# Mutating a nanobody against a HEPN domain protein

The target is a Cthe-2314-like HEPN domain-containing protein from Nitrosomonas oligotropha, possibly just one domain of it: MNSEIITIIREIEHLQERLNANHQIIFSKIHNIQSSDRRLTVFTQLFGILDRAKMGFEYSHFSLNSEEIKASMFSGLTNDEFIQRVNSFIHFIAIEMNHAYFSVIEAFLRQILRVSAKNSPQNFWELKESILKTLNLQQWAEFLRFYSYIRNTQHNNGLFFPSDQKDVEVSYKGKIFPFICAQKIEFLNPDLRLILVSDGNSFVYDVCTSEKIIALPYIPDPSHFEYTPISEV

The starting binder is a nanobody: QVQLVESGGGLVQAGGTLKLSCAASGSGFFFPKMAWYRQAPGKQRELVASISLLDFTDYADSVKGRFTISKDNAENTLYLRMNSLKPEDTAVYYCKARGWFRGRYVDYWGQGTQVTVSS

Predicted structure:
């Protein structure tokens, strides 16, 4: 197993610690907040998504370093075929981690607008603009714009298909990223996906602690459902 | 056509401080990982310190507490601050940057900078 997978696992663990810290800070900042409040459950849900992604990276690491796993689950493959299968799985986990993580954030933002501004958000571009304006969070405009272009490619099998059919250059964290019509974006690697996860956590925290949102007595979580753990079934 | 250029090496007395820099050019994107390696005469090149895109750092045991790795993402510049230098730290120090090209990680190396610590 290579150092990249170990680095990714450690970065996920660090991001999970930050999610827990933000949960605890919000718990202490809002008097008598219930554990079912969406400002708390969003962090728990994001933590769980990262935990499942970490399990996939840990499995990939063990597979590369265990003759037992290779023999039982990958028998009959050449070494190159085996490595290709593991790398393909790593790529899949990184992509699906982002999809799940940001799907939770988008649903969270819609719930925030529903209870704070009585909006009915239509598409993601309107959703992000409404959040930024309503909560005065313009420092997040660059991040949300960058994510919105990546989101477009994720819904088009990795290809960029803007409605205006124009190529665009998008600034993010001091770099410029090209999005070329009808082409896959080639700059998106697992590490950049974790940068997006990191900013997503900080953005959700700033939403929860914004003046309008922190003052609300309770925000319900319409998606909340308790699952029976597998070990108890 | 990524190029890495190290600077800041030189001669220093034991117990001294030195700051190495590595300027990366030819890439418009983030480097997923950057690192300092060193090679003493007659020895294999060894990792000194690394820093990830999220600022997760690793250090060789021999330099923990004495060396600090840092970066400036806007300038694509990597740094190594070396305190409490020992004669054993004498080596050529190499910058390494891990890039991303055509769906794969790709490693780039600098030419190295000499650090000499006199007793």
């Amino acid at each position: 197993m290579n150092s990249e997978i170990i680095t990714i696992i450690r970065e996920i663990e660090h991001l999970q610690e930050r999610l827990n810290a933000n949960h605890q800070i919000i718990f202490s900042k809002i008097h008598n907040i219930q554990s079912s409040d969406r400002r708390l459950t969003v962090f728990t849900q994001l933590f769980g998504i990262l935990d499942r992604a970490k399990m996939g990276f840990e499995y990939s690491h063990f597979s590369l370093n265990s003759e037992e796993i290779k023999a039982s689950m990958f028998s009959g493959l050449t070494n190159d075929e085996f490595i290709q299968r593991v790398n393909s799985f790593i790529h899949f986990i990184a992509i699906e981690m982002n999809h799940a993580y940001f799907s939770v954030i988008e649903a969270f933002l819609r719930q925030i607008l529903r209870v704070s501004a009585k909006n009915s958000p239509q598409n993601f571009w309107e959703l992000k603009e409404s959040i930024l304006k309503t909560l005065n969070l313009q420092q997040w405009a660059e991040f949300l714009r960058f994510y919105s272009y990546i989101r477009n490619t994720q819904h088009n099998n990795g290809l960029f298909f803007p409605s205006d059919q124009k190529d665009v250059e998008v600034s993010y964290k001091g770099k410029i990223f090209p999005f070329i019509c009808a082409q896959k974006i080639e700059f998106l690697n697992p590490d950049l996906r974790l940068i997006l996860v990191s900013d997503g956590n900080s953005f959700v925290y700033d939403v929860c602690t914004s003046e309008k949102i922190i003052a609300l007595p309770y925000i319900p979580d319409p998606s909340h459902f308790e699952y029976t753990p597998i070990s108890e079934v | 056509q990524v190029q890495l250029v190290e600077s800041g090496g030189g001669l220093v007395q034991a117990g001294g401080t030195l700051k190495l820099s590595c300027a990366a050019s030819g890439s418009g994107f983030f480097f997923p990982k950057m690192a300092w390696y060193r090679q003493a005469p007659g020895k294999q090149r060894e990792l000194v310190a690394s820093i990830s895109l999220l600022d997760f750092t690793d250090y060789a045991d021999s330099v923990k507490g004495r060396f600090t790795i840092s970066k400036d993402n806007a300038e694509n510049t990597l740094y190594l601050r070396m305190n409490s230098l020992k004669p054993e730290d004498t080596a050529v120090y190499y910058c390494k940057a891990r890039g991303w090209f055509r769906g794969r990680y790709v490693d780039y190396w600098g030419q190295g900078t000499q650090v000499t610590v006199s007793s």

Numbering is sequential along each chain and follows no antibody scheme. The site combines a helical face, including target E4, T7, I8, R10, E11, H14, D191 and I195, with a strand from K175 to P178 and nearby loops. The binder's CDR1 reaches the strand, CDR2 lies against the helices, and CDR3 runs from target E4 to F187.

All structures and changes in binding here are computed, and none has been checked by experiment. Each candidate is compared with the parent sequence, the best design up to that point.

## What comes of F to L at position 29, P to L at position 32 and S to T at position 52?

The candidate is predicted to bind much more tightly and becomes the parent sequence. In CDR1, L29 gives up the ring's contacts with target F177, P178 and F187 but makes a backbone hydrogen bond to K175. Where proline touched target D191, L32 rests against E4, T7 and I8. In CDR2, T52 keeps serine's hydrogen bond to target E11 and adds packing. Better filling of the helical face may explain the gain, though no single mutation can be credited.

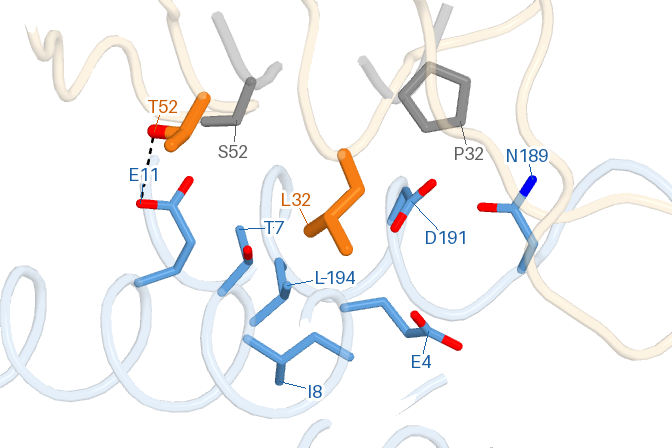
P to L at position 32 and S to T at position 52 near target E4, T7, I8 and E11, with old side chains gray, new ones orange and target residues blue. Only one of the repeated predictions is pictured each time, with dashes for its possible hydrogen bonds; a bond that most other predictions lack is treated as absent in the text.

## How does G to L at position 99 fare?

It is predicted to weaken binding and is dropped. This CDR3 glycine grazes target D191, whereas leucine finds no lasting contact, and binder L54 leaves target I195 and S198. The loop may need glycine's small size or flexibility.

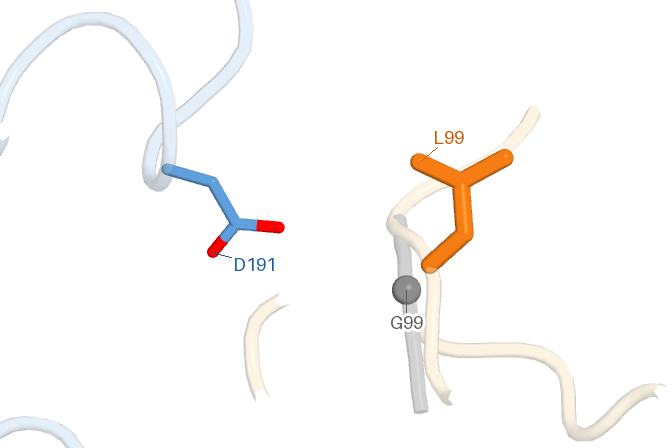
G to L at position 99, with target D191.

## What does K to H at position 33 do?

Predicted binding is essentially unchanged, so the parent sequence stays. The CDR1 lysine only brushes target T7, and histidine has no steady partner, suggesting there is little to lose here.

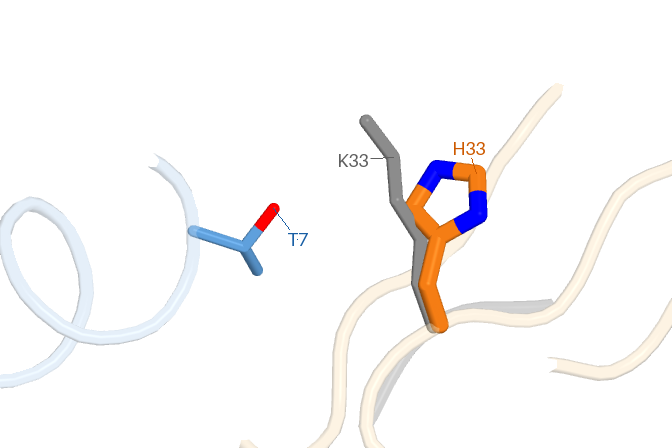
K to H at position 33, with target T7.

## What happens with F to R at position 56?

This mutation is predicted to strengthen binding and is carried forward. In CDR2, phenylalanine hardly reaches target E11. Arginine forms a salt bridge with it and lies along R10 and H14. A long, positively charged side chain seems to suit this polar patch, even though binder L54 loses touch with target I195 and S198.

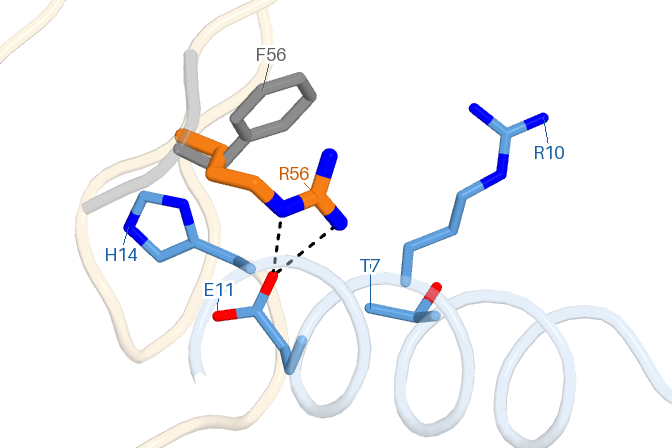
F to R at position 56, with target R10, E11 and H14.

## What about R to E at position 56 and W to P at position 100?

The candidate is predicted to bind far more weakly and is set aside. It cannot be placed reliably on the target, so its contacts are unknown. Glutamate would put a negative charge near target E11, where arginine made a salt bridge. Proline removes the broad CDR3 ring that covered target H91, N189 and P190. Either could be responsible.

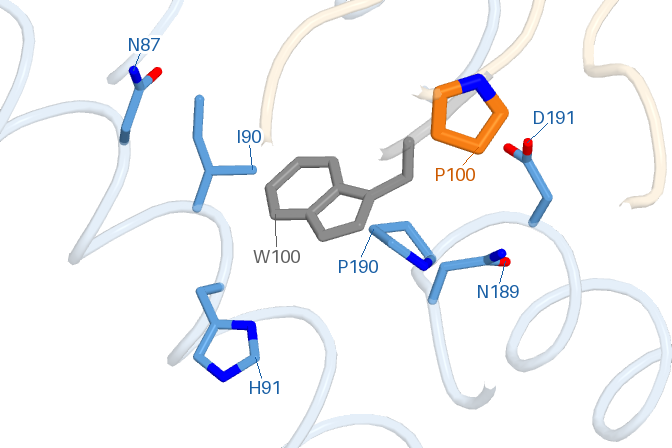
W to P at position 100, with target H91, N189 and P190.

## How do G to D at position 28 and R to G at position 56 play out?

Together they are predicted to weaken binding severely, and neither is kept. The modelled placement is again too uncertain to interpret. Glycine at 56 has no side chain to reach target E11, while aspartate adds bulk and charge where CDR1 skimmed target K175 and F177. Losing the arginine is a plausible cause, but it is not isolated.

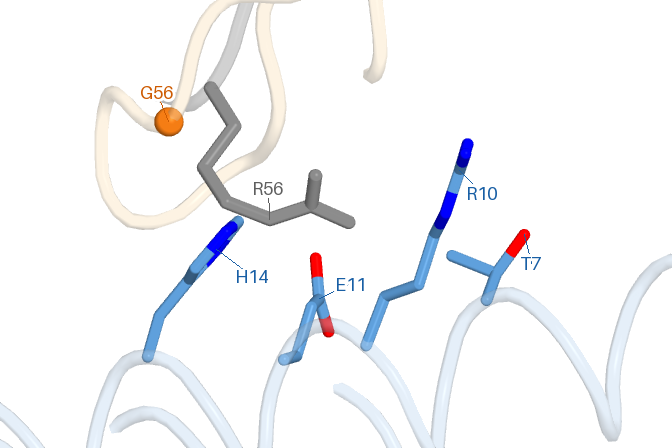
R to G at position 56, with target R10, E11 and H14.

## What follows from L to Y at position 29 and R to S at position 98?

The candidate is predicted to bind more tightly and takes over as the parent sequence. Y29 keeps the backbone hydrogen bond to target K175, settles against K175, F177 and F187, and hydrogen bonds to the backbone of I176. In CDR3, serine gives up arginine's salt bridge to target E4 and hydrogen bond to S3. Binder W100 gains a backbone hydrogen bond to target D191, while binder D107 now sits near the like-charged E4. Tyrosine's ring and hydroxyl appear to suit the strand, but either mutation could supply the gain.

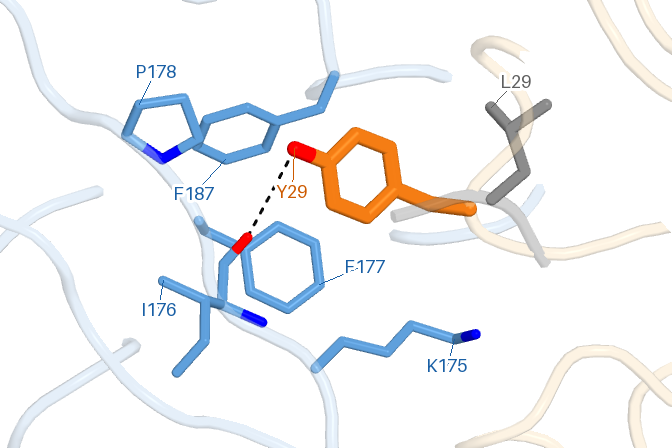
L to Y at position 29, with target K175, I176, F177 and F187.

## What about Y to H at position 29 and L to H at position 32?

Much weaker binding is predicted, so the parent sequence stands. H29 loses tyrosine's hold on the strand and only grazes target K175 and N189. H32 keeps leucine's neighbors and adds hydrogen bonds to target D191 and the backbone of E4, but binder Y105 leaves target I8. The new bonds may not repay the lost packing and the cost of taking a polar ring out of water.

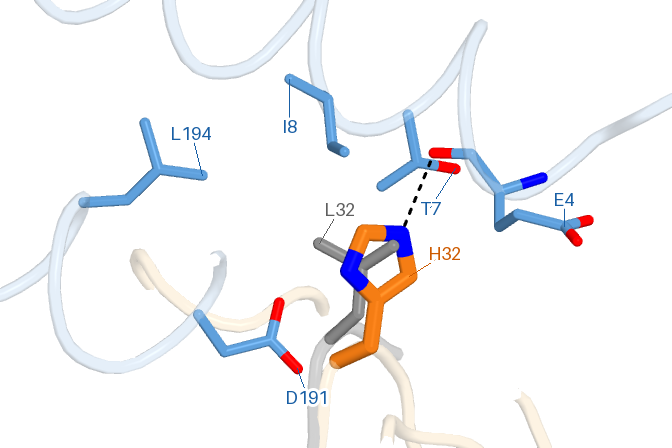
L to H at position 32, with target E4, T7, I8 and D191.

## What is the effect of F to I at position 30?

This mutation alone is predicted to weaken binding sharply and is not kept. The CDR1 phenylalanine spans target K173, K175, F177, L192 and I195. Isoleucine is also hydrophobic, but it misses K173 and F177, and neighboring binder Y29 loses much of its grip on the strand. The flat ring probably both fills this space and positions the loop.

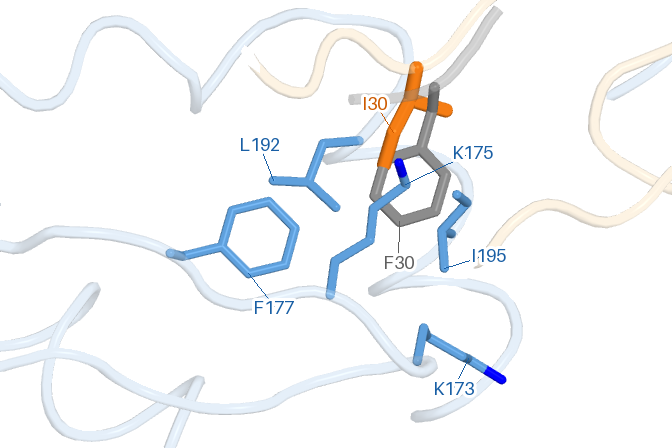
F to I at position 30, with target K173, K175, F177, L192 and I195.

## How do F to D at position 30 and L to V at position 32 fare?

The candidate is predicted to bind far more weakly and is discarded. D30 forms a salt bridge with target K175 and still touches I195, but loses K173, F177 and L192, and binder Y29 again loosens. The shorter V32 trades target I8 for D191. A salt bridge seems a poor substitute for the ring, although valine may share the blame.

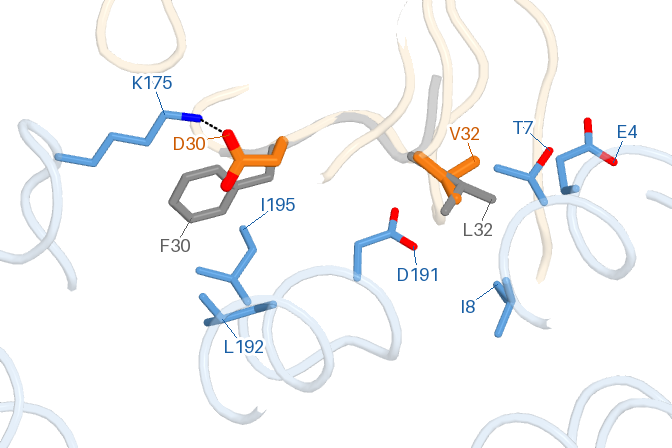
F to D at position 30 and L to V at position 32, with target E4, I8, K175, D191 and I195.

## What comes of Y to F at position 105 and D to Y at position 107?

These CDR3 mutations are predicted to weaken binding and are left behind. Without its hydroxyl, F105 cannot hydrogen bond to target D191, and it moves from I8 and D191 toward M1, still touching E4. Y107 replaces the like-charge pairing with target E4 by hydrogen bonds to E4 and the backbone of M1. That looks favorable, so the lost hydroxyl is the likelier cause, though it is not tested alone.

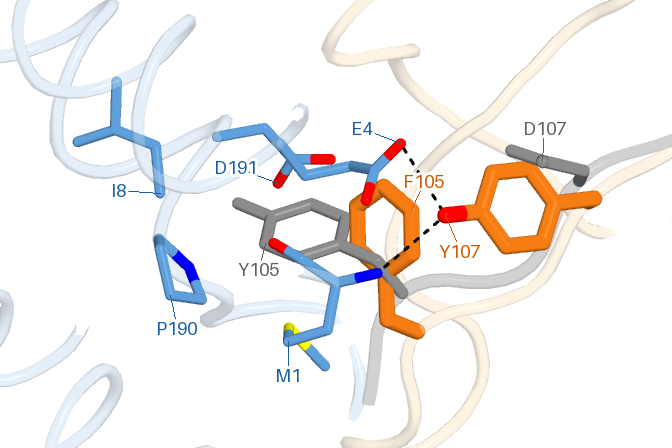
Y to F at position 105 and D to Y at position 107, with target M1, E4, I8 and D191.

## What happens with Y to F at position 29, L to G at position 32 and S to I at position 98?

Predicted binding is much weaker, and the parent sequence remains. F29 retains only the backbone hydrogen bond to target K175. Glycine vacates leucine's place against target E4, T7 and I8, while I98 makes firmer contact with E4 than serine did. Thinner packing on both sides of CDR1 may explain the drop.

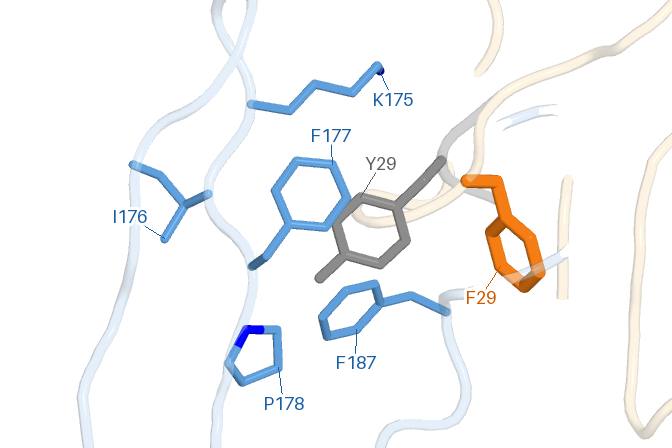
Y to F at position 29, with target K175, I176, F177 and F187.

## What about F to Y at position 30, L to P at position 53 and Y to F at position 105?

The candidate is predicted to bind much more weakly, in a shifted orientation, and is dropped. Y30 leaves target K173, L192 and I195 and takes up strand contacts that binder Y29 loses. In CDR2, P53 no longer reaches target L194. F105 gains hydrophobic neighbors but lacks the hydrogen bond to target D191. The space around F30 may have no room for a hydroxyl, but the shift obscures each mutation's share.

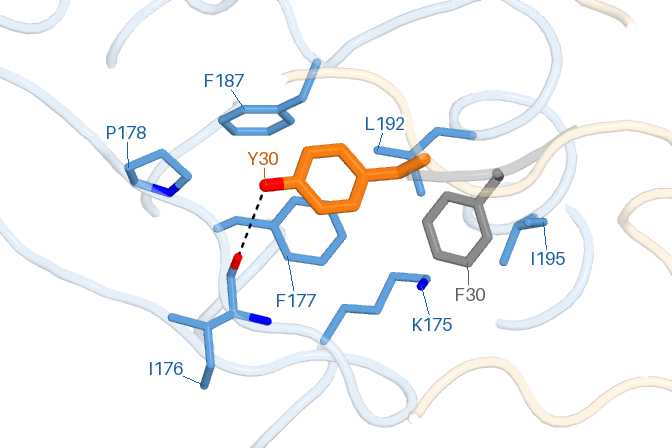
F to Y at position 30, with target K175, I176, F177 and F187.

## How do Y to M at position 29, G to P at position 99 and R to N at position 104 play out?

They are predicted to weaken binding and are not adopted. Of tyrosine's contacts, M29 keeps just the backbone bond to target K175. In CDR3, N104 hydrogen bonds to target N87, which arginine only brushed. P99 loses glycine's light contact with target D191, and binder W100 loses its backbone bond there. Like the leucine result, this would fit a loop that needs glycine at 99.

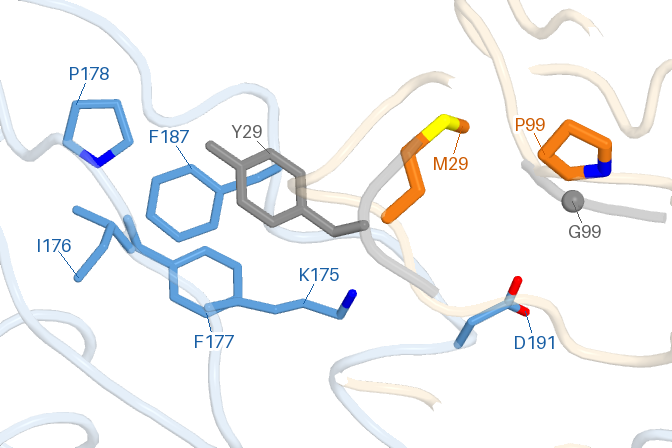
Y to M at position 29 and G to P at position 99, with target K175, F177, F187 and D191.

## What follows from Y to I at position 29, S to Q at position 98 and D to S at position 107?

The candidate is predicted to bind about as tightly as the parent sequence, which is retained. I29 keeps only the backbone bond to target K175. Q98 hydrogen bonds to target S3 and E4, where serine made little contact, and S107 removes the negative charge beside E4. Gains here may offset losses at the strand, so tyrosine at 29 does not appear indispensable.

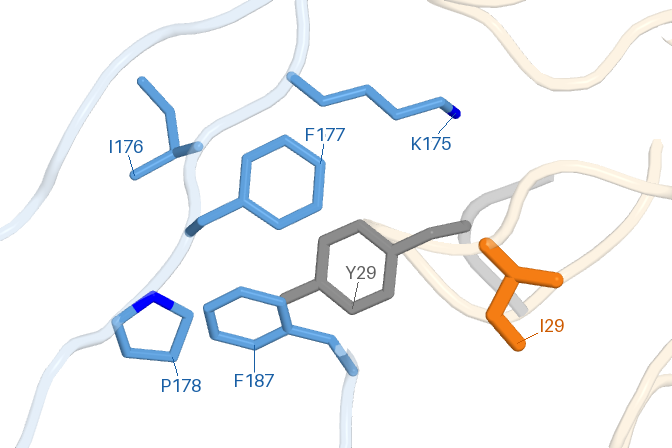
Y to I at position 29, with target K175, I176, F177 and F187.

## What does this target want from a binder?

The best design overall carries Y29, L32, T52, R56 and S98. Its interface is modelled with confidence, and it is predicted to bind much more tightly than the starting nanobody.

Its sequence is: QVQLVESGGGLVQAGGTLKLSCAASGSGYFFLKMAWYRQAPGKQRELVASITLLDRTDYADSVKGRFTISKDNAENTLYLRMNSLKPEDTAVYYCKASGWFRGRYVDYWGQGTQVTVSS

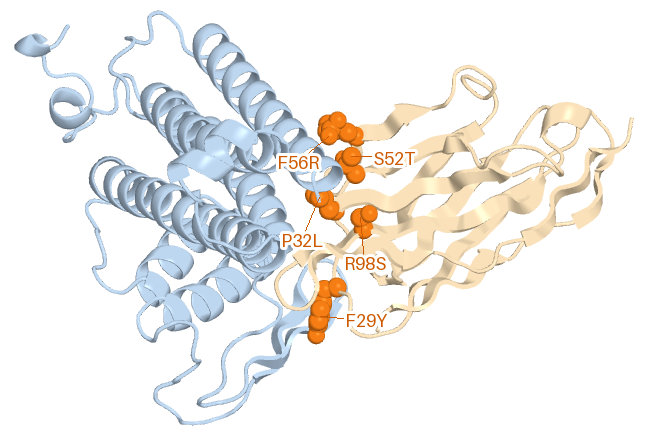
The final complex, with the target pale blue, the binder pale orange and side chains that differ from the start as orange spheres.

The clearest preferences in the predictions come from single mutations: phenylalanine at binder position 30 between target F177, L192 and I195, arginine at 56 opposite target E11, and glycine at 99.

With less certainty, they favor tyrosine at 29 along the target strand, leucine at 32 against target T7 and I8, threonine at 52 beside E11, and tyrosine at 105 bonding to D191. Binder L53 and L54 add hydrophobic contact with the helices, and W100 covers the patch around target H91 and P190.

The predictions argue against replacing F30, enlarging G99 or removing the positive charge at 56. New hydrogen bonds or salt bridges that come at the expense of close packing are also best avoided.